# Designing a minibinder for a Clostridiaceae HEAT repeat protein

The target is a HEAT repeat domain-containing protein from a Clostridiaceae bacterium, possibly a single domain of it. Its binding site is mostly helical and mixes hydrophobic, polar and charged side chains.

Target sequence: MFRITTEKIEKWKSKNNVDKILKAMNYKDSSIRLAAIKAAGTMKNEQLLNTLILFLRDDPDPTIRLNAAEALGKMGVARSQDHLAYVGENDTDEKVREKAMEATKEIIAKKMQTEE

The starting minibinder, 86 residues long, is the first lead: MESPEERFERLMRKFLRRRGIPLEKAEEFQREVGGAPSYFLKFLRFLVFEGISLSDPEVREMLREASRYASPSDREFLRIFLRDFQ

Modelled complex:
């Protein structure tokens, strides 16, 4: 199938198909990119983590930056914490700043729970 | 004297040449993502899109060299990122 749909994104998420999710995150259709960003937050993977951090820091669309922050919070990986803190203090968009602060708190809480 | 942007472009071109990636491919990607605030971070998005891990030793070496010329915002990103991949 040539067209990416939200149903395909859910399927790729359930099958842990990181490559397909990465491609969807860079798709031209913004609703598909957004769905892929949300899916990536549920999939612990280093390339997805790095891509979410880049979207958080670089995407010109505050909706994308906001959803990248939310996804990073859900993913809960400590490496994103300082990036989120930076955005929480420095992003030009108030909603993005608020979401980044929420995600930072979420990661700190999960960090306490994931001790090995 | 070479500007920070020119120094980064030289590092980028060197990296792409070594990896066999056409420069035109990176340039088209960057045009399609539009006027993002950081040309540097757009290049990193391109690398991930190409399937290149940002944990790759060659990527990390290039990033270390680039950090000396990065904008304040990009330098803070790099400080956090490179610290995490000691």
């Amino acid at each position: 199938m040539f067209r990416i749909t939200t149903e395909k994104i859910e399927k790729w998420k359930s099958k842990n198909n990181v490559d397909k999710i990465l491609k969807a995150m860079n798709y031209k259709d913004s609703s598909i990119r957004l769905a892929a960003i949300k899916a990536a937050g549920t999939m612990k993977n280093e390339q997805l983590l790095n891509t979410l951090i880049l979207f958080l820091r670089d995407d010109p669309d505050p909706t994308i930056r906001l959803n990248a922050a939310e996804a990073l919070g859900k993913m809960g990986v400590a490496r994103s914490q300082d990036h989120l803190a930076y955005v929480g203090e420095n992003d030009t968009d108030e909603k993005v700043r608020e979401k980044a602060m929420e995600a930072t708190k979420e990661i700190i809480a999960k960090k306490m729970q994931t001790e090995e | 004297m070479e500007s920070p942007e020119e120094r980064f472009e030289r590092l980028m071109r060197k990296f792409l040449r070594r990896r066999g990636i056409p420069l035109e491919k990176a340039e088209e990607f960057q045009r399609e993502v539009g006027g993002a605030p950081s040309y540097f971070l757009k290049f990193l998005r391109f690398l991930v899109f190409e399937g290149i891990s940002l944990s790759d030793p060659e990527v990390r070496e290039m990033l270390r060299e680039a950090s000396r010329y990065a904008s304040p915002s990009d330098r803070e990103f790099l400080r956090i990122f490179l610290r995490d991949f000691q």

All structures and outcomes here are computational predictions, with no experimental measurement behind them.

## 1. What does Pro37Leu + Glu76Arg do?

The binder's loop residue Pro37 rests against target Asp58, and Glu76, in helix 5, against target Tyr86. The modelled interface deteriorates. No reliable pose emerges, so the cause is uncertain, though lost loop rigidity or the charge reversal could contribute.

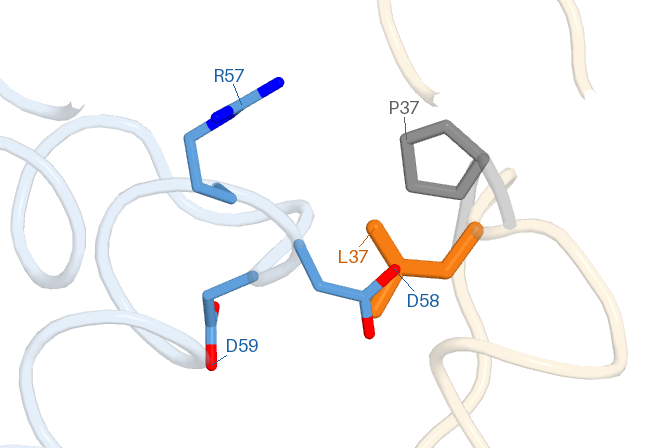
Pro37Leu, overlaid on the earlier pose near target Arg57, Asp58 and Asp59, with the old side chain gray, the new one orange and target residues blue. Each close-up shows one of several predicted models, with close polar atoms joined by dashes; the description keeps to bonds found in a majority of the models.

## 2. How does Leu41Gln + Ser55His fare?

Leu41, in binder helix 3, contacts target Asp58, while loop residue Ser55 hydrogen-bonds to target Glu46. The modelled interface is essentially unchanged, and the starting design remains the current lead. Gln41 keeps the contact, but His55 finds no steady partner. Gains elsewhere, including binder Val48 meeting target Gln47, may offset the losses.

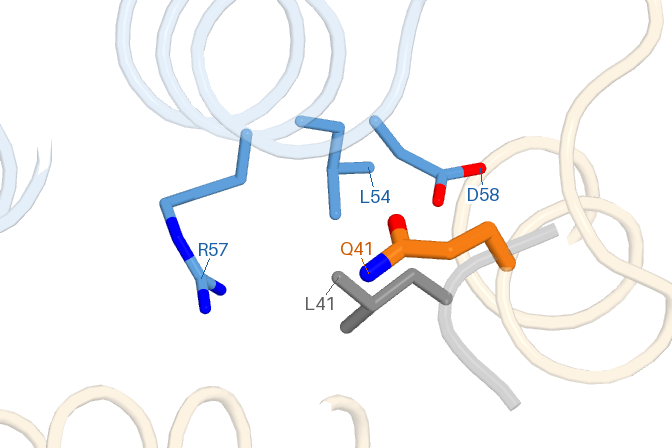
Leu41Gln beside target Leu54, Arg57 and Asp58.

## 3. What follows from Leu11Ile + Leu41Phe?

Binder Leu11, in helix 1, has no steady target contact, and Leu41 meets only target Asp58. The modelled interface improves greatly, and both edits enter the current lead. Phe41 spans target Leu54, Arg57 and Asp58, while Ile11 stays off the interface. The broad ring probably helps by covering the leucine and the arginine's hydrocarbon stem, although neither edit is tested alone.

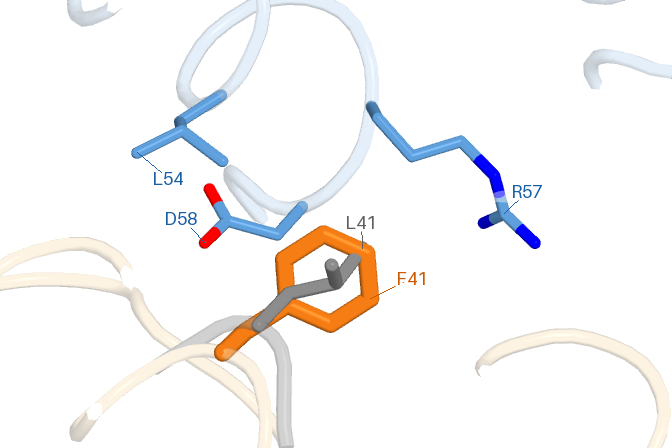
Leu41Phe beside target Leu54, Arg57 and Asp58.

## 4. What about Glu32Asp + Phe41Arg?

Glu32, in binder helix 2, grazes target Asn26 and Lys28; Phe41 covers target Leu54, Arg57 and Asp58. Here the modelled interface deteriorates. Arg41 forms a salt bridge with target Asp58 but brings positive charge close to target Arg57, and Asp32 brushes only target Lys28. Repulsion and lost ring packing likely outweigh the new bridge.

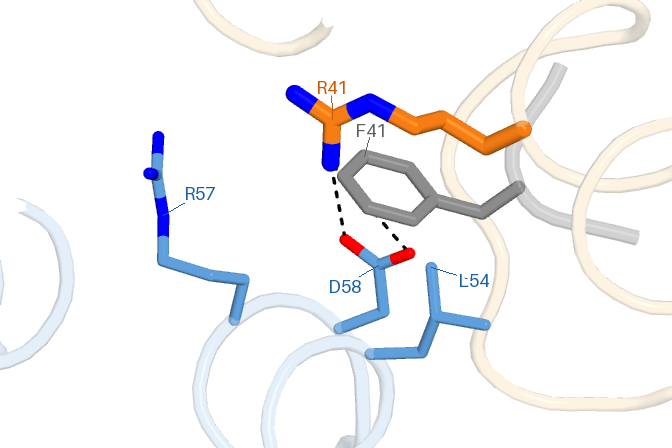
Phe41Arg beside target Leu54, Arg57 and Asp58.

## 5. What is the effect of Gly35Pro + Phe85Asn?

Both are binder loop positions: Gly35 skims target Asp58, Asp59 and Pro60, while Phe85 has no steady contact in the current lead. The modelled interface improves, so both edits are carried forward. Neither new residue holds onto the target, leaving the gain unexplained by contacts. Proline may stiffen the loop, and asparagine may suit an exposed tail.

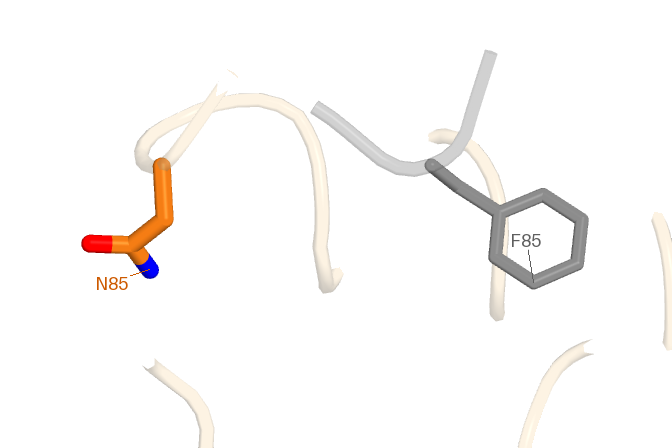
Phe85Asn, with the old binder overlaid on the new pose and no target residue near enough to draw.

## 6. How does Val33Ser + Tyr39Pro turn out?

Neither Val33, in binder helix 2, nor Tyr39, in helix 3, steadily touches the target. With these edits, the modelled interface deteriorates. Ser33 reaches target Asn26 and new hydrogen bonds appear nearby, while Pro39 makes no lasting contact. These contacts do not explain the decline; the edits may disturb the binder's own packing.

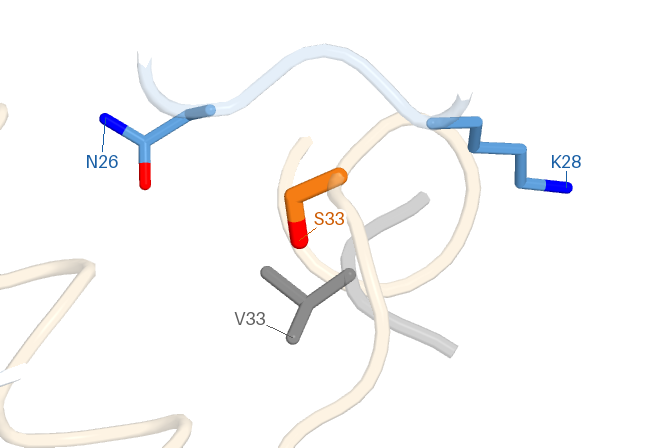
Val33Ser near target Asn26 and Lys28, with the old binder overlaid on the new pose.

## 7. What happens with Val48Ile + Phe49Leu?

In binder helix 3, Val48 lies against target Asn50, Thr51 and Leu54, and Phe49 against target Leu22, Lys23 and Asn26. Both make backbone hydrogen bonds with target Gln47. The modelled interface deteriorates sharply. Ile48 trades target Thr51 for packing on Gln47, and Leu49 loses target Asn26 and its hydrogen bond. Even conservative swaps seem to upset this close fit.

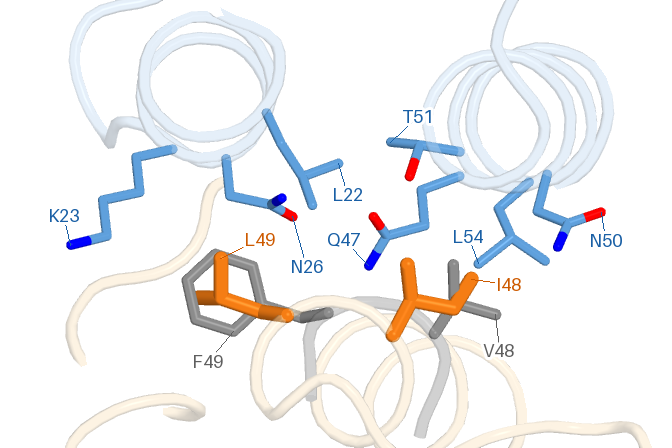
Val48Ile + Phe49Leu among target Leu22, Lys23, Asn26, Gln47, Asn50, Thr51 and Leu54.

## 8. What does Phe77Trp + Asp84Gln bring?

Phe77, in binder helix 5, nestles among target Ile53, Leu54, Arg57 and His83; loop residue Asp84 meets target Arg79. A large deterioration of the modelled interface follows. Gln84 adds target Asp82, but Trp77 and binder Arg45 both lose target Leu54. The bigger ring may fit poorly, and glutamine gives up a negative charge beside an arginine.

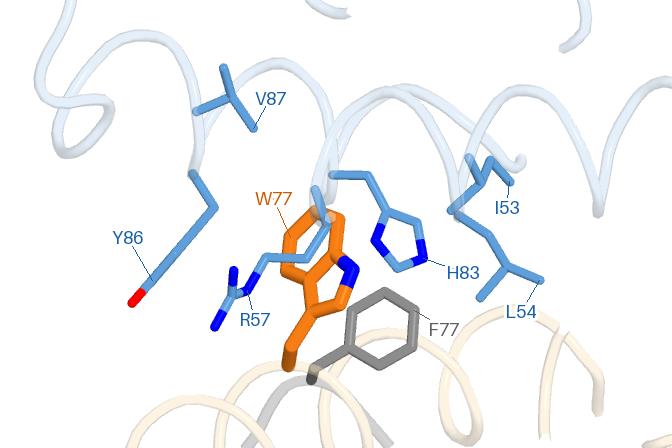
Phe77Trp among target Ile53, Leu54, Arg57 and His83.

## 9. Where does Leu44Phe + Arg45Glu lead?

These binder helix 3 residues both contact target Leu54. Arg45 also touches target Phe55 and forms salt bridges with target Asp58 and Asp59. The modelled interface deteriorates severely, with no trustworthy pose to inspect. Glutamate would plausibly repel both aspartates, and phenylalanine could add crowding.

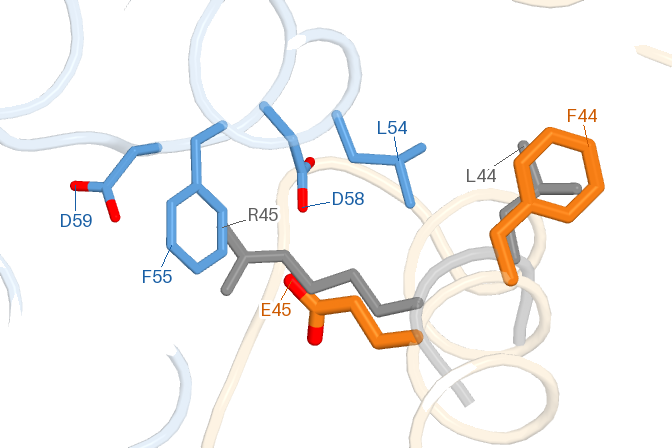
Leu44Phe + Arg45Glu near target Leu54, Phe55, Asp58 and Asp59.

## 10. What comes of Phe49Val + Asp84Trp?

Binder Phe49 covers target Leu22, Lys23 and Asn26, while Asp84 sits against target Arg79. The pair makes the modelled interface deteriorate markedly. Trp84 contacts target Ala78 and Arg79, but Val49 only grazes target Asn26, and binder Val48 loses target Asn50 and Leu54. Valine is probably too short to replace the ring.

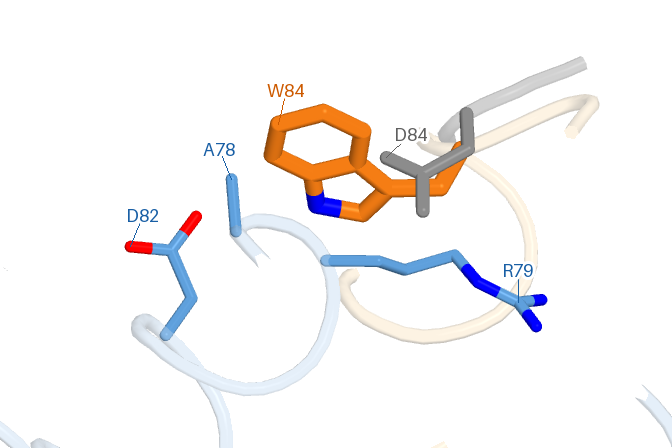
Asp84Trp beside target Ala78, Arg79 and Asp82.

## 11. How does Phe29Asn + Phe41Met compare?

Phe29, in binder helix 2, lightly touches target Asn26; Phe41 spans target Leu54, Arg57 and Asp58. The modelled interface deteriorates steeply. Asn29 keeps the faint contact, but Met41 retains only target Asp58. A flexible hydrophobic chain seems a poor substitute for a flat ring, though losing Phe29 could also loosen the binder's fold.

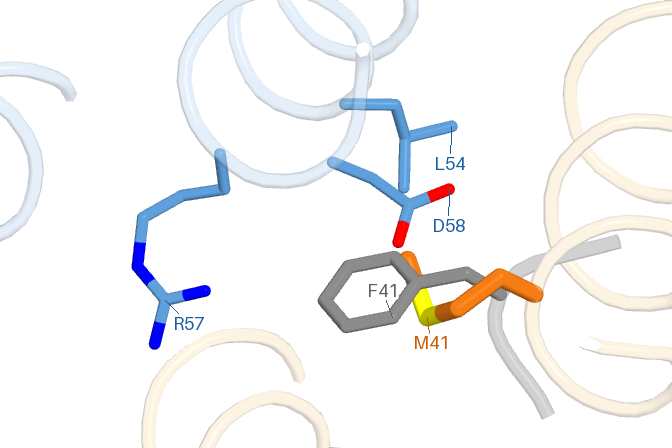
Phe41Met beside target Leu54, Arg57 and Asp58.

## 12. What does Leu44Arg + Phe49Ala change?

Binder Leu44 rests on target Leu54, and Phe49 on target Leu22, Lys23 and Asn26. The deterioration in the modelled interface is large, and no dependable pose is found. Placing a charge against a leucine and removing an aromatic ring could each be responsible.

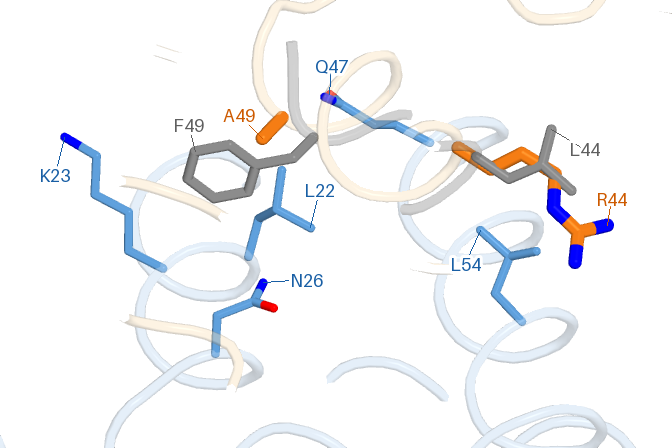
Leu44Arg + Phe49Ala, overlaid on the earlier pose near target Leu22, Lys23, Asn26, Gln47 and Leu54.

## 13. What results from Leu54His + Phe77Ser?

The binder's own Leu54, in a loop, brushes target Asn50, while Phe77 contacts target Ile53, Leu54, Arg57 and His83. The modelled interface deteriorates substantially. His54 stays peripheral, and Ser77 offers only a hydrogen bond to target Arg57. Binder Phe41, Arg45 and Phe81 also lose contacts, suggesting that the ring supports its neighbours' packing.

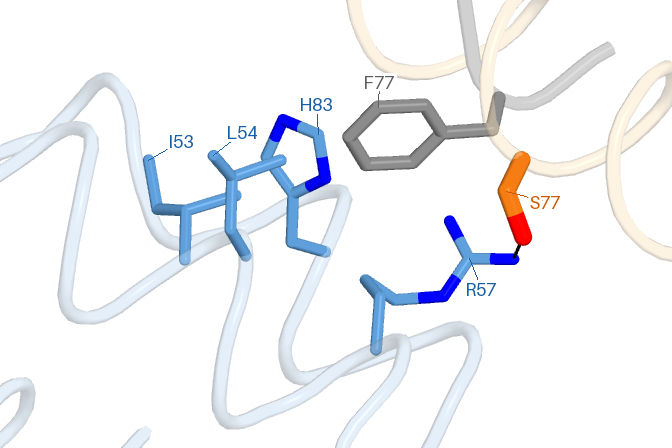
Phe77Ser among target Ile53, Leu54, Arg57 and His83.

## 14. How does Phe77Tyr + Phe81Gly play out?

These helix 5 rings share target Ile53, Leu54 and His83; Phe77 also reaches target Arg57, and Phe81 target Asn50. Under these edits the modelled interface deteriorates heavily. Tyr77 loses target Ile53, and Gly81 has no steady contact. Glycine likely leaves a gap and weakens the helix, so tyrosine's own effect remains unclear.

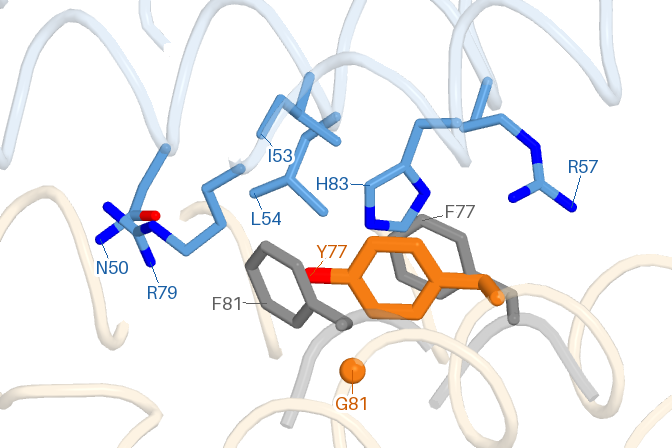
Phe77Tyr + Phe81Gly near target Asn50, Ile53, Leu54, Arg57 and His83.

## 15. What is the outcome of Pro37Lys + Phe41Lys?

Binder Pro37 and Phe41 both meet target Asp58, with Phe41 extending to target Leu54 and Arg57. The modelled interface deteriorates by a wide margin. Lys41 keeps only target Asp58, Lys37 scarcely reaches it, and binder Arg45 loses both salt bridges. Extra positive charge apparently cannot replace shaped packing here.

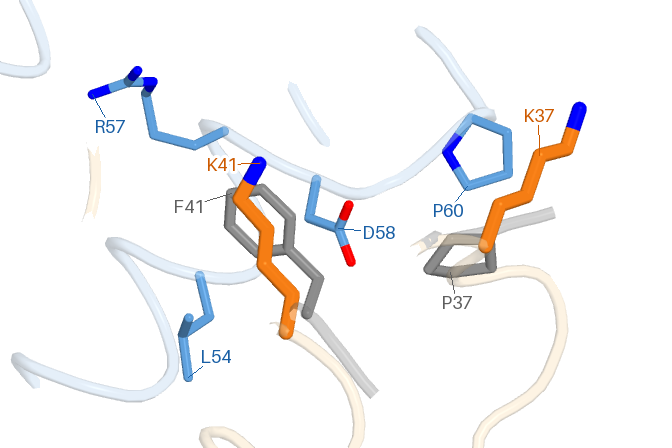
Pro37Lys + Phe41Lys near target Leu54, Arg57, Asp58 and Pro60.

## 16. What happens after Gly51Trp + Ser73Trp?

The binder's loop residue Gly51 grazes target Gln47, and Ser73, in helix 5, grazes target Arg57. The modelled interface deteriorates strongly. Trp51 gains packing on target Val18, Leu22 and Gln47, while Trp73 makes only glancing contacts. Binder Arg45 loses target Leu54 and Phe49 its hydrogen bond, so bulk at the rim may displace the centre.

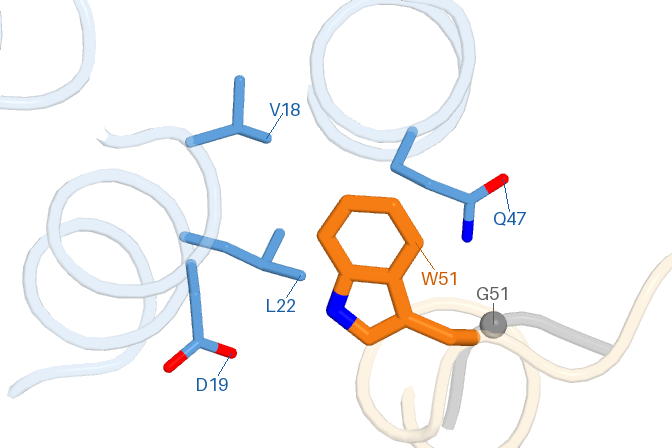
Gly51Trp near target Val18, Asp19, Leu22 and Gln47.

## Which design comes out best?

The design from trial 5 is best overall, carrying Leu11Ile + Gly35Pro + Leu41Phe + Phe85Asn. Its modelled interface is confidently predicted and greatly improved over the start.

Final sequence: MESPEERFERIMRKFLRRRGIPLEKAEEFQREVGPAPSYFFKFLRFLVFEGISLSDPEVREMLREASRYASPSDREFLRIFLRDNQ

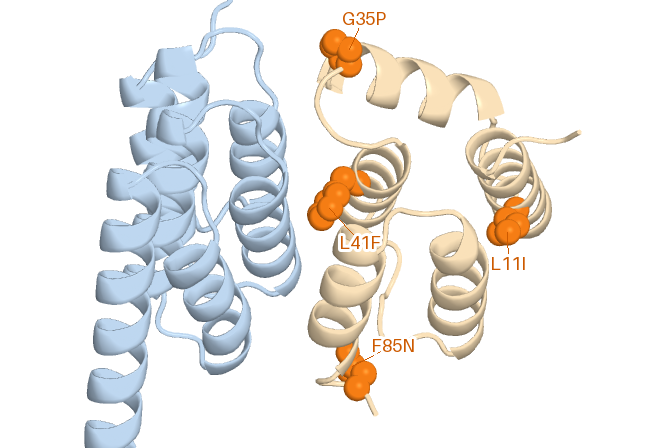
The final complex, with the target pale blue, the binder pale orange and side chains that differ from the start as orange spheres.

## What does this target want from a binder?

The predictions favor hydrophobic packing around target Leu54, supplied by binder helices 3 and 5. Phe41 covers target Leu54, Arg57 and Asp58, while Phe77 and Phe81 share target Ile53, Leu54 and His83. Aliphatic Leu44 and Val48 fill in beside them. Binder Phe49 covers target Leu22, Lys23 and Asn26 and, like Val48, makes a backbone hydrogen bond with target Gln47.

Complementary charges flank this core: binder Arg45 pairs with target Asp58 and Asp59, binder Arg83 pairs with target Asp82, and binder Asp84 lies against target Arg79. The favored loop has prolines at binder positions 35 and 37.

Since edits come in pairs, individual effects remain inferences. Still, the predictions argue against shrinking the interface phenylalanines, enlarging Phe77, placing positive charge at binder positions 41 or 44, reversing Arg45, or crowding the rim with tryptophans. They favor preserving the central fit over adding contacts at its edges.